An arginine in a loop of a bacterial (2Fe-2S)-binding protein stood at the heart of this site, next to a cysteine-containing stretch, a second loop carrying a tryptophan and an aspartate, and a short run of helix. The starting design against this target was a three-helix minibinder of 67 residues. All structures and outcomes here were computed, not measured, and real binding may differ.

Target sequence: MPLLDVEGFGTIDADDGTRLVNAVRATGADIGHRCGGQAKCTTCRVTFSEGEPGPMTRAEYDKLAQTNALGDYRLACQIRVDRPMTVTPLMLAEEMGWDNPGPEPAADVEPEAQWHEREALASEE

Starting binder: DSYLLRRLMEILEEEYEIVKKIKDKKKAREELEDIYNFIVKEYGRELSNKDFDKFEKLFDDIEKELQ

Here is the predicted structure of the unmutated complex.
């Protein structure tokens, strides 16, 4: 079971392939997911100090490109925990003044659980 | 703006007019958030990235009015 460390919230053993946004929530962190995990927002922002995967879903890439955020952070709703990871959530509901972080994300990555090399995604822009 | 975005924004604004009459501001914000979350769950996938940004901004603006 890969170990997930969430800065400020502790460590959890995640089942292999667990959706990162849901594994972060399991530590008690109130990470944002205001679009419900569809990569239509960026409130599930994280940075990695360990274990950042290279590939992205099309939805993650397109949203980060649309907001000029490629290389700045990742969207936890578009990542599976499949290796040891250390992340910092950047938007927490309490700090943002939200009464809740958004609709609960599904257990599996949506809208499409397919990962591509960033160069391939960029060439299709 | 897309037709869907306009309809969803109208629905949210109409619900805001209802909940702002609730004296308990925390309860009013919670009810508005429940409506927002329902709309996002049912229709959010059908909005473009830019239209979702607009819908989220409307929600942020009216939620601040309830503080």
């Amino acid at each position: 079971m890969p170990l997930l460390d969430v800065e400020g919230f502790g460590t959890i053993d995640a089942d292999d392939g667990t959706r990162l946004v849901n594994a972060v929530r399991a530590t008690g962190a109130d990470i944002g997911h205001r679009c419900g995990g569809q990569a239509k927002c960026t409130t599930c922002r994280v940075t990695f100090s360990e274990g950042e995967p290279g590939p992205m879903t099309r939805a993650e890439y397109d949203k980060l490109a649309q907001t000029n955020a490629l290389g700045d952070y990742r969207l936890a709703c578009q990542i599976r925990v499949d290796r040891p990871m250390t992340v910092t959530p950047l938007m927490l509901a309490e700090e943002m003044g939200w009464d809740n972080p958004g609709p609960e994300p599904a257990a599996d990555v949506e809208p499409e659980a397919q990962w591509h090399e960033r160069e391939a995604l960029a060439s299709e822009e | 703006d897309s037709y869907l975005l306009r309809r969803l924004m109208e629905i949210l604004e109409e619900e805001y007019e209802i909940v702002k009459k609730i004296k308990d501001k925390k309860k009013a914000r919670e009810e508005l958030e429940d409506i927002y979350n329902f709309i996002v769950k049912e229709y959010g996938r059908e909005l473009s990235n830019k239209d979702f940004d607009k819908f989220e901004k409307l929600f942020d603006d009216i939620e601040k009015e309830l503080q």

The binder met the target through its second and third helices and the loop between them. Every edit was made in the binder, on the best design so far, called the incumbent.

## Round 1: position 52

Changing phenylalanine 52 to alanine was predicted to leave the binder far less able to bind. The ring, on the third helix, had rested against the target's Cys35 and Lys40, and without it no reliable pose emerged. A methyl group was probably too small to cover that surface.

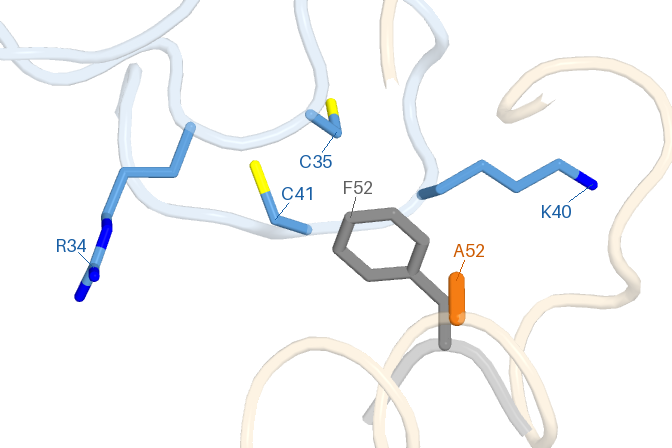
Phenylalanine 52 to alanine near the target's Cys35 and Lys40, with the old side chain gray, the new one orange and target residues blue. In every panel, a dashed line is a polar contact in that particular model; the discussion ignores those that don't recur across predictions.

## Round 2: positions 45 and 48

With arginine 45 to aspartate and serine 48 to glutamate, predicted binding deteriorated sharply. Arg45, on the second helix, had lain against the target's Gln38, while Ser48 in the loop had only grazed the target's Lys40. The variant could not be placed with confidence. Added negative charge may have suited this acidic target poorly, but neither edit could be blamed alone.

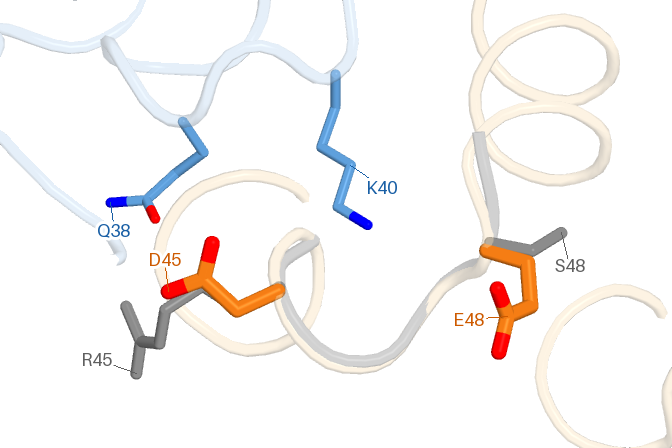
Arginine 45 to aspartate and serine 48 to glutamate, laid onto the earlier pose beside the target's Gln38 and Lys40.

## Round 3: positions 30 and 49

The variant with glutamate 30 to serine and asparagine 49 to isoleucine seemed to have lower predicted affinity than the incumbent. Glu30, on the second helix, had touched the target's Asp99 despite their like charges, and Asn49, on the third, had leaned on the target's Lys63. The new pose was uncertain. Any relief of repulsion was perhaps outweighed by a branched hydrophobic group in polar surroundings.

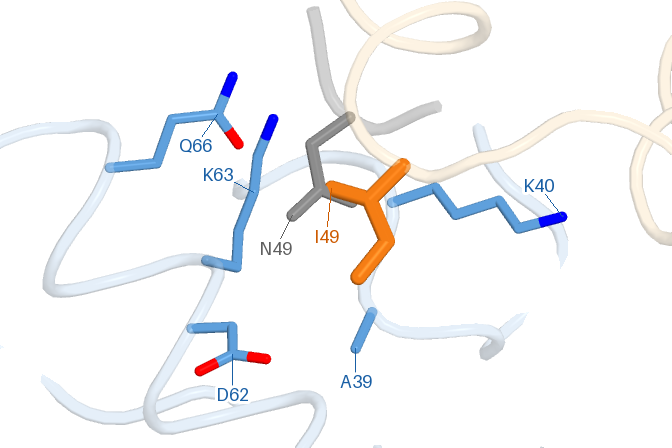
Asparagine 49 to isoleucine, with the target's Lys40, Asp62, Lys63 and Gln66.

## Round 4: position 63

Glutamate 63 to glutamine was computed to be about neutral for binding. This third-helix edit removed a negative charge near the target's Asp99, which the glutamine merely brushed. The binder's Asn49 gained contacts with the target's Lys63 and Gln66, but its Glu33 and Tyr36 lost backbone hydrogen bonds to the target's Asp99 and Arg34, respectively. Gains and losses may have cancelled, and the edit was not kept.

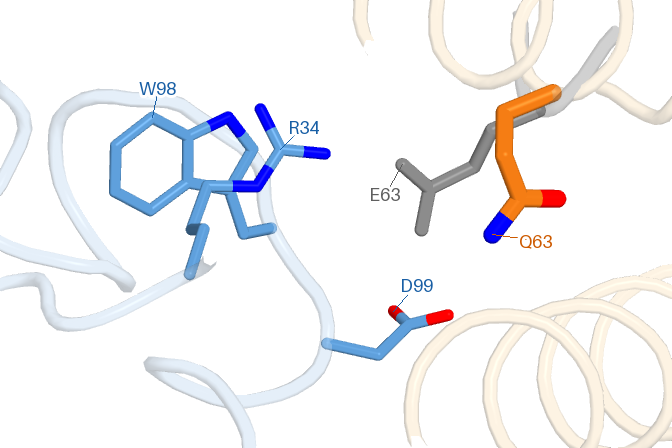
Glutamate 63 to glutamine, with the target's Arg34, Trp98 and Asp99.

## Round 5: position 47

Leucine 47 to aspartate gave what was expected to be a much worse binder. This loop residue had hydrogen-bonded to the target's Lys40 through its backbone, and the variant found no dependable pose. Aspartate has the same backbone atoms, so the leucine side chain may have been holding the loop in shape.

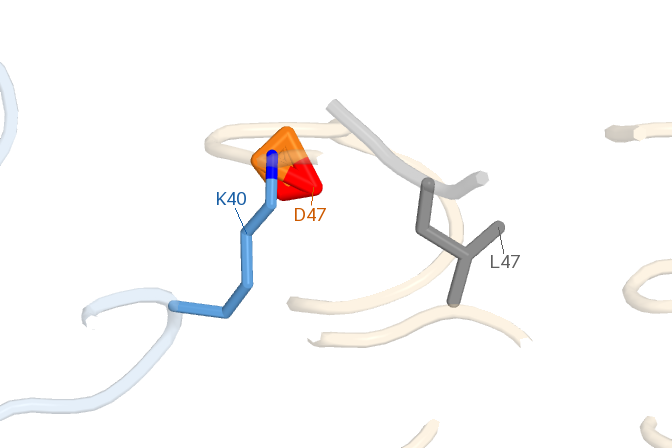
Leucine 47 to aspartate, laid onto the earlier pose beside the target's Lys40.

## Round 6: positions 52 and 59

Phenylalanine 52 to histidine with phenylalanine 59 to leucine produced far looser modelled binding. On the third helix, Phe52 had covered the target's Cys35 and Lys40, and Phe59 its Arg34. No convincing pose remained. The edits were not separated, but a smaller, more polar ring failing at 52 would fit round 1.

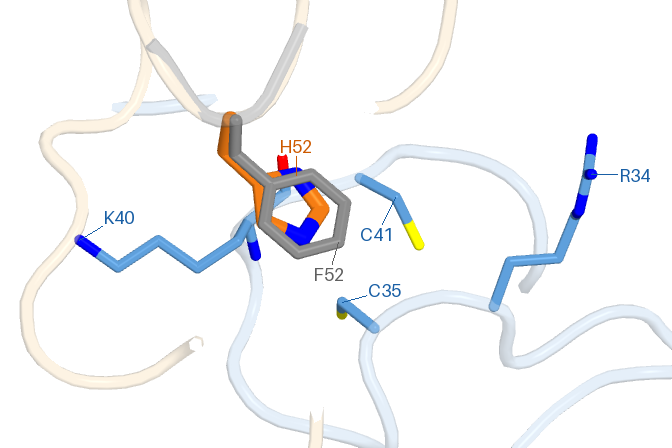
Phenylalanine 52 to histidine, laid onto the earlier pose near the target's Arg34, Cys35 and Lys40.

## Round 7: positions 15 and 23

Glutamate 15 to arginine with lysine 23 to glutamate was predicted to leave the binder better able to bind. Neither position, in the first helix and the following loop, held a lasting target contact before or after, and net charge was unchanged. The binder's Asn49 gained a backbone hydrogen bond to the target's Lys63, but that had also appeared in round 4 without benefit, so the contacts did not explain the gain. Both edits entered the incumbent.

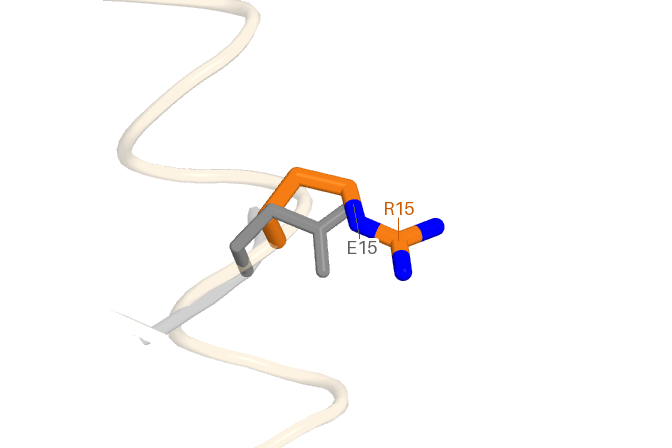
Glutamate 15 to arginine, with no target residue close enough to be drawn.

## Round 8: position 59

With phenylalanine 59 to glutamate, predicted binding fell far below the incumbent's. The glutamate formed a salt bridge with the target's Arg34 where the ring had packed. Elsewhere, the binder's Val40, Arg45 and Asn49 lost contacts with the target's Pro103, Gln38 and Lys63, respectively. The binder's Glu56 and Asp60 already paired with that arginine, so another acid probably offered less than an aromatic face.

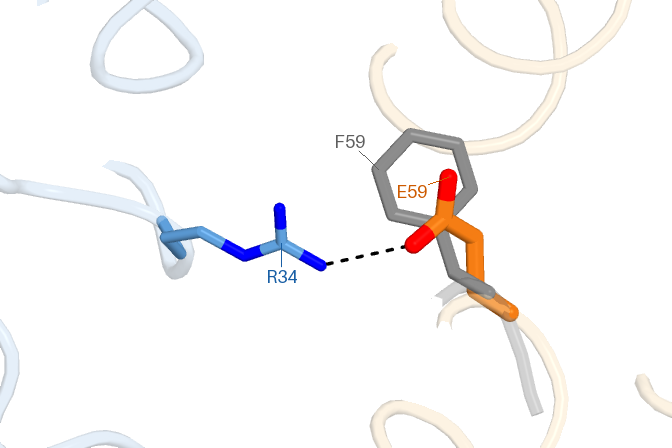
Phenylalanine 59 to glutamate beside the target's Arg34.

## Round 9: position 37

The asparagine 37 to leucine variant appeared to have lower computed affinity. Both side chains, on the second helix, sat against the target's Gly102 and Pro103. However, the binder's Glu33 lost its hydrogen bond to the target's Asn100, and its Arg45 left the target's Gln38 for a salt bridge with Glu110. A purely nonpolar group may have disturbed the polar network along this backbone-rich loop.

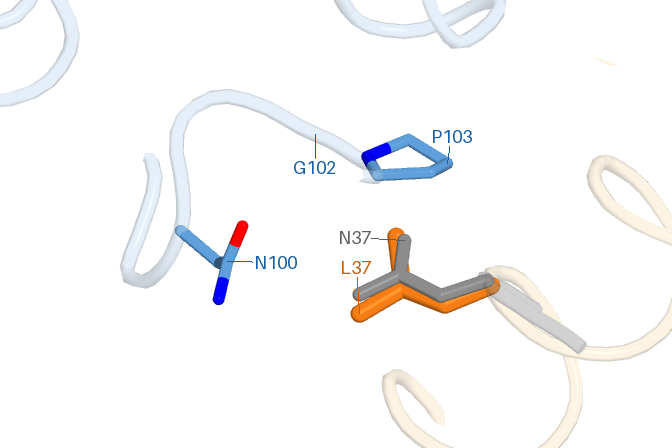
Asparagine 37 to leucine, with the target's Asn100, Gly102 and Pro103.

## Round 10: position 29

Arginine 29 to glutamine was likely detrimental to binding, as modelled. The arginine, on the second helix, had formed a salt bridge with the target's Asp99, which the shorter, neutral glutamine scarcely reached. The binder's Asn49 and Lys50 also lost hold of the target's Lys63 and Gln66. Its Arg45 again paired with the target's Glu110, apparently no substitute for the lost charge pair.

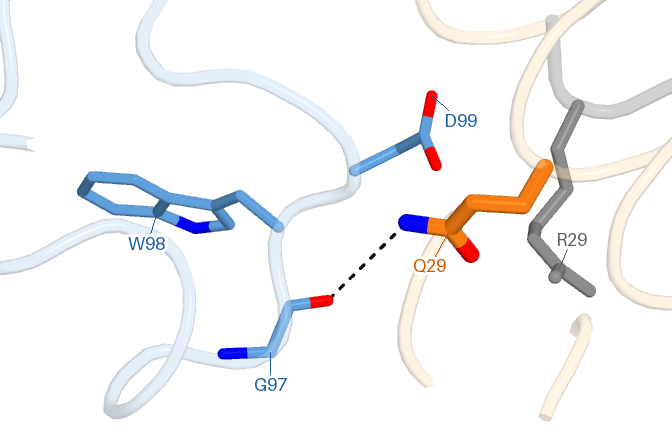
Arginine 29 to glutamine, with the target's Gly97, Trp98 and Asp99.

## Round 11: position 33

Glutamate 33 to tyrosine gave what was expected to be a much better binder. The glutamate, on the second helix, had hydrogen-bonded to the target's Asn100 but pressed a like charge against its Asp99. The tyrosine lay against the target's Trp98 and Asp99 and hydrogen-bonded to the Asp99 backbone, and the binder's Arg29 now packed on that aspartate too. Trading repulsion for aromatic contact while still offering a polar tip plausibly explained the gain. Tyr33 joined the incumbent.

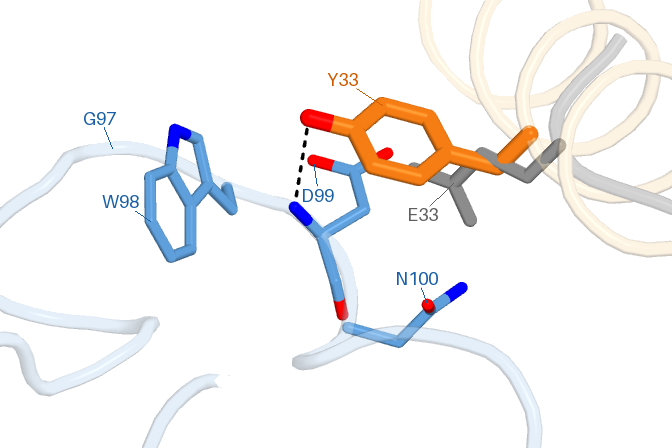
Glutamate 33 to tyrosine, with the target's Trp98, Asp99 and Asn100.

## Round 12: positions 29 and 56

Arginine 29 to leucine with glutamate 56 to proline produced far looser predicted binding. Arg29 had engaged the target's Asp99 and the backbone of its Gly97, and Glu56 had paired with the target's Arg34. Neither replacement could form a salt bridge, and no trustworthy pose was found. Proline may also have bent the third helix, though each edit's share was unknown.

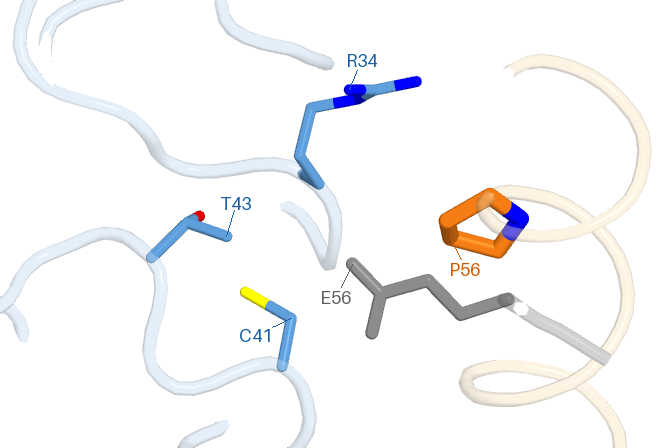
Glutamate 56 to proline, with the target's Arg34, Cys41 and Thr43.

## Round 13: position 29

Arginine 29 to phenylalanine was predicted to leave the binder much less able to bind. The ring still touched the target's Asp99, but the salt bridge and the hydrogen bond to the target's Gly97 were gone. New hydrogen bonds from the binder's Arg45 and Asn49 to the target's Gln38 and Lys40 did not compensate. As with glutamine and leucine, the missing positive charge was the likely problem.

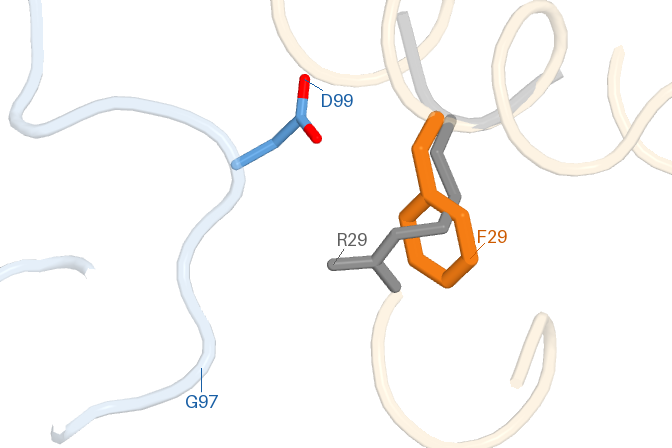
Arginine 29 to phenylalanine, with the target's Gly97 and Asp99.

## Round 14: position 49

With asparagine 49 to tyrosine, computed binding deteriorated steeply. The asparagine had nestled against the target's Lys63, whereas the tyrosine variant had no well-defined pose. Together with the isoleucine in round 3, this suggested that bulkier, more hydrophobic side chains fitted badly at the start of the third helix.

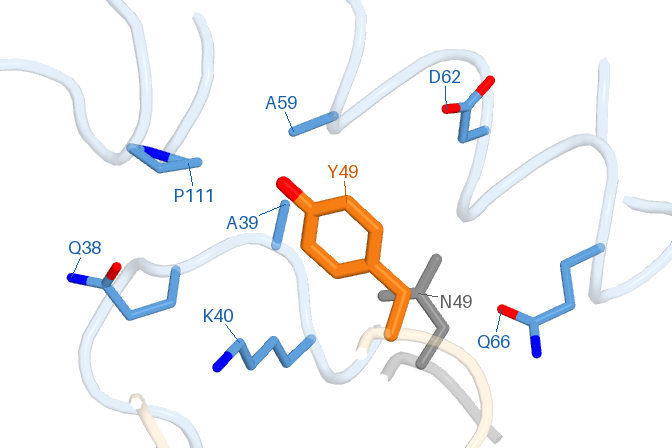
Asparagine 49 to tyrosine, with the target's Gln38, Lys40, Asp62 and Gln66.

## Round 15: positions 33 and 37

The variant with tyrosine 33 to tryptophan and asparagine 37 to phenylalanine seemed to have far lower predicted affinity. Trp33 still lay on the target's Trp98 and Asp99, and Phe37 on its Asn100, Gly102 and Pro103, but the hydrogen bonds from both positions vanished. The binder's Arg29 lost its bond to the target's Gly97, and its Val40 left the target's Pro103. Packing probably could not replace polar contacts here, although the edits were not tested apart.

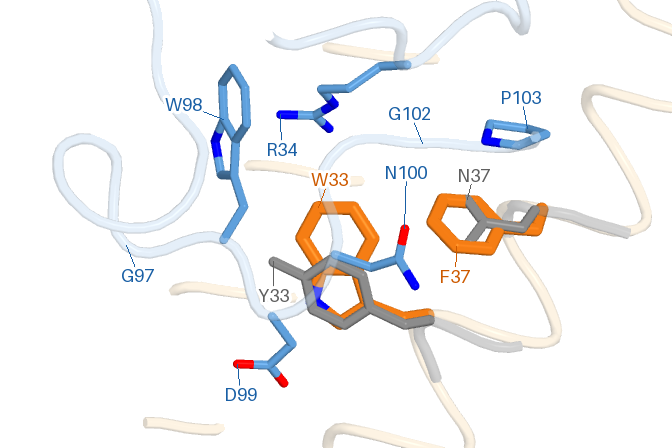
Tyrosine 33 to tryptophan and asparagine 37 to phenylalanine, with the target's Trp98, Asp99, Asn100, Gly102 and Pro103.

## Round 16: positions 33 and 52

Tyrosine 33 to isoleucine with phenylalanine 52 to leucine was predicted to be highly detrimental to binding. The rings had covered the target's Trp98 and Asp99 at one patch and its Cys35 and Lys40 at another. With both gone, the pose was unresolved. Hydrophobicity alone was apparently not enough at one or both positions.

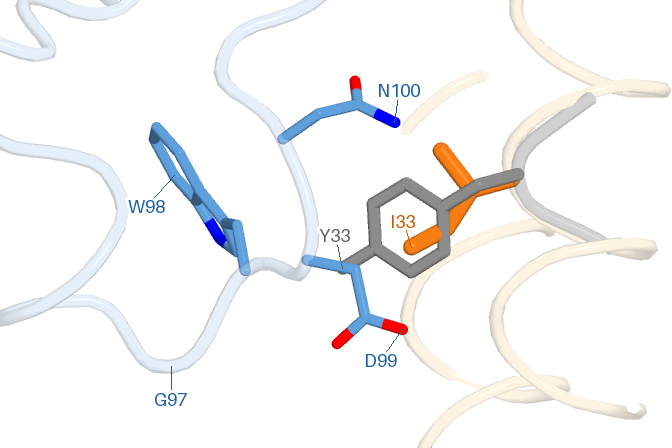
Tyrosine 33 to isoleucine, laid onto the earlier pose near the target's Trp98, Asp99 and Asn100.

## Round 17: position 37

Asparagine 37 to tyrosine was expected to be a roughly neutral change for binding. Like the asparagine, the tyrosine touched the target's Gly102 and Pro103 and hydrogen-bonded to its Asn100, now through that residue's backbone. It also reached the target's Arg34, but the binder's Tyr36 and Arg29 lost their bonds to the backbones of Arg34 and Gly97. Its hydroxyl may have supplied what leucine and phenylalanine lacked. The incumbent stayed.

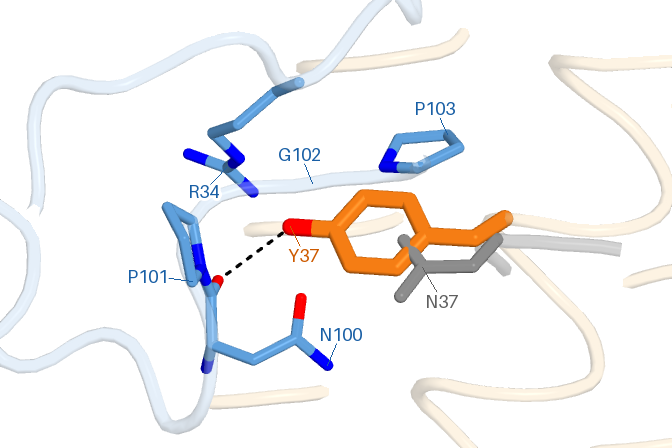
Asparagine 37 to tyrosine, with the target's Arg34, Asn100, Gly102 and Pro103.

## What the target wanted

The best design came from round 11 and carried glutamate 15 to arginine, lysine 23 to glutamate and glutamate 33 to tyrosine. It was predicted to bind far better than the start, with a confidently modelled interface.

Final binder: DSYLLRRLMEILEERYEIVKKIEDKKKAREELYDIYNFIVKEYGRELSNKDFDKFEKLFDDIEKELQ

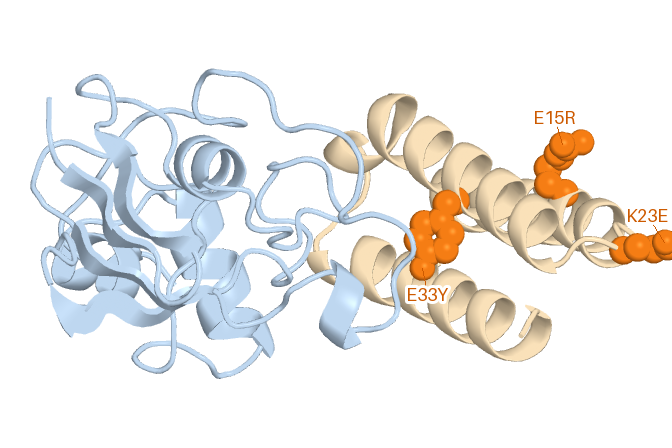
The final complex, with the target pale blue, the binder pale orange and side chains that differ from the start as orange spheres.

Along the target's loop from Gly97 to Pro103, the predictions favored a positive arginine at binder position 29, a tyrosine at 33 combining packing with a hydrogen bond, and a side chain able to hydrogen-bond at 37, either asparagine or tyrosine. Around the target's Arg34, Cys35 and Lys40, they favored phenylalanines at binder positions 52 and 59, with Leu47 in the loop and a small polar Asn49 toward the target's Lys63. The binder's Glu56 and Asp60 paired with the target's Arg34, Asp53 with its Lys63, and Tyr36, Val40, Arg45 and Lys50 completed the interface, though none of these was tested alone.

The predictions argued against an acid at 33, removing the charge at 29, shrinking the ring at 52, adding bulk at 49 and putting acids at 47 or 59, even when a new salt bridge resulted.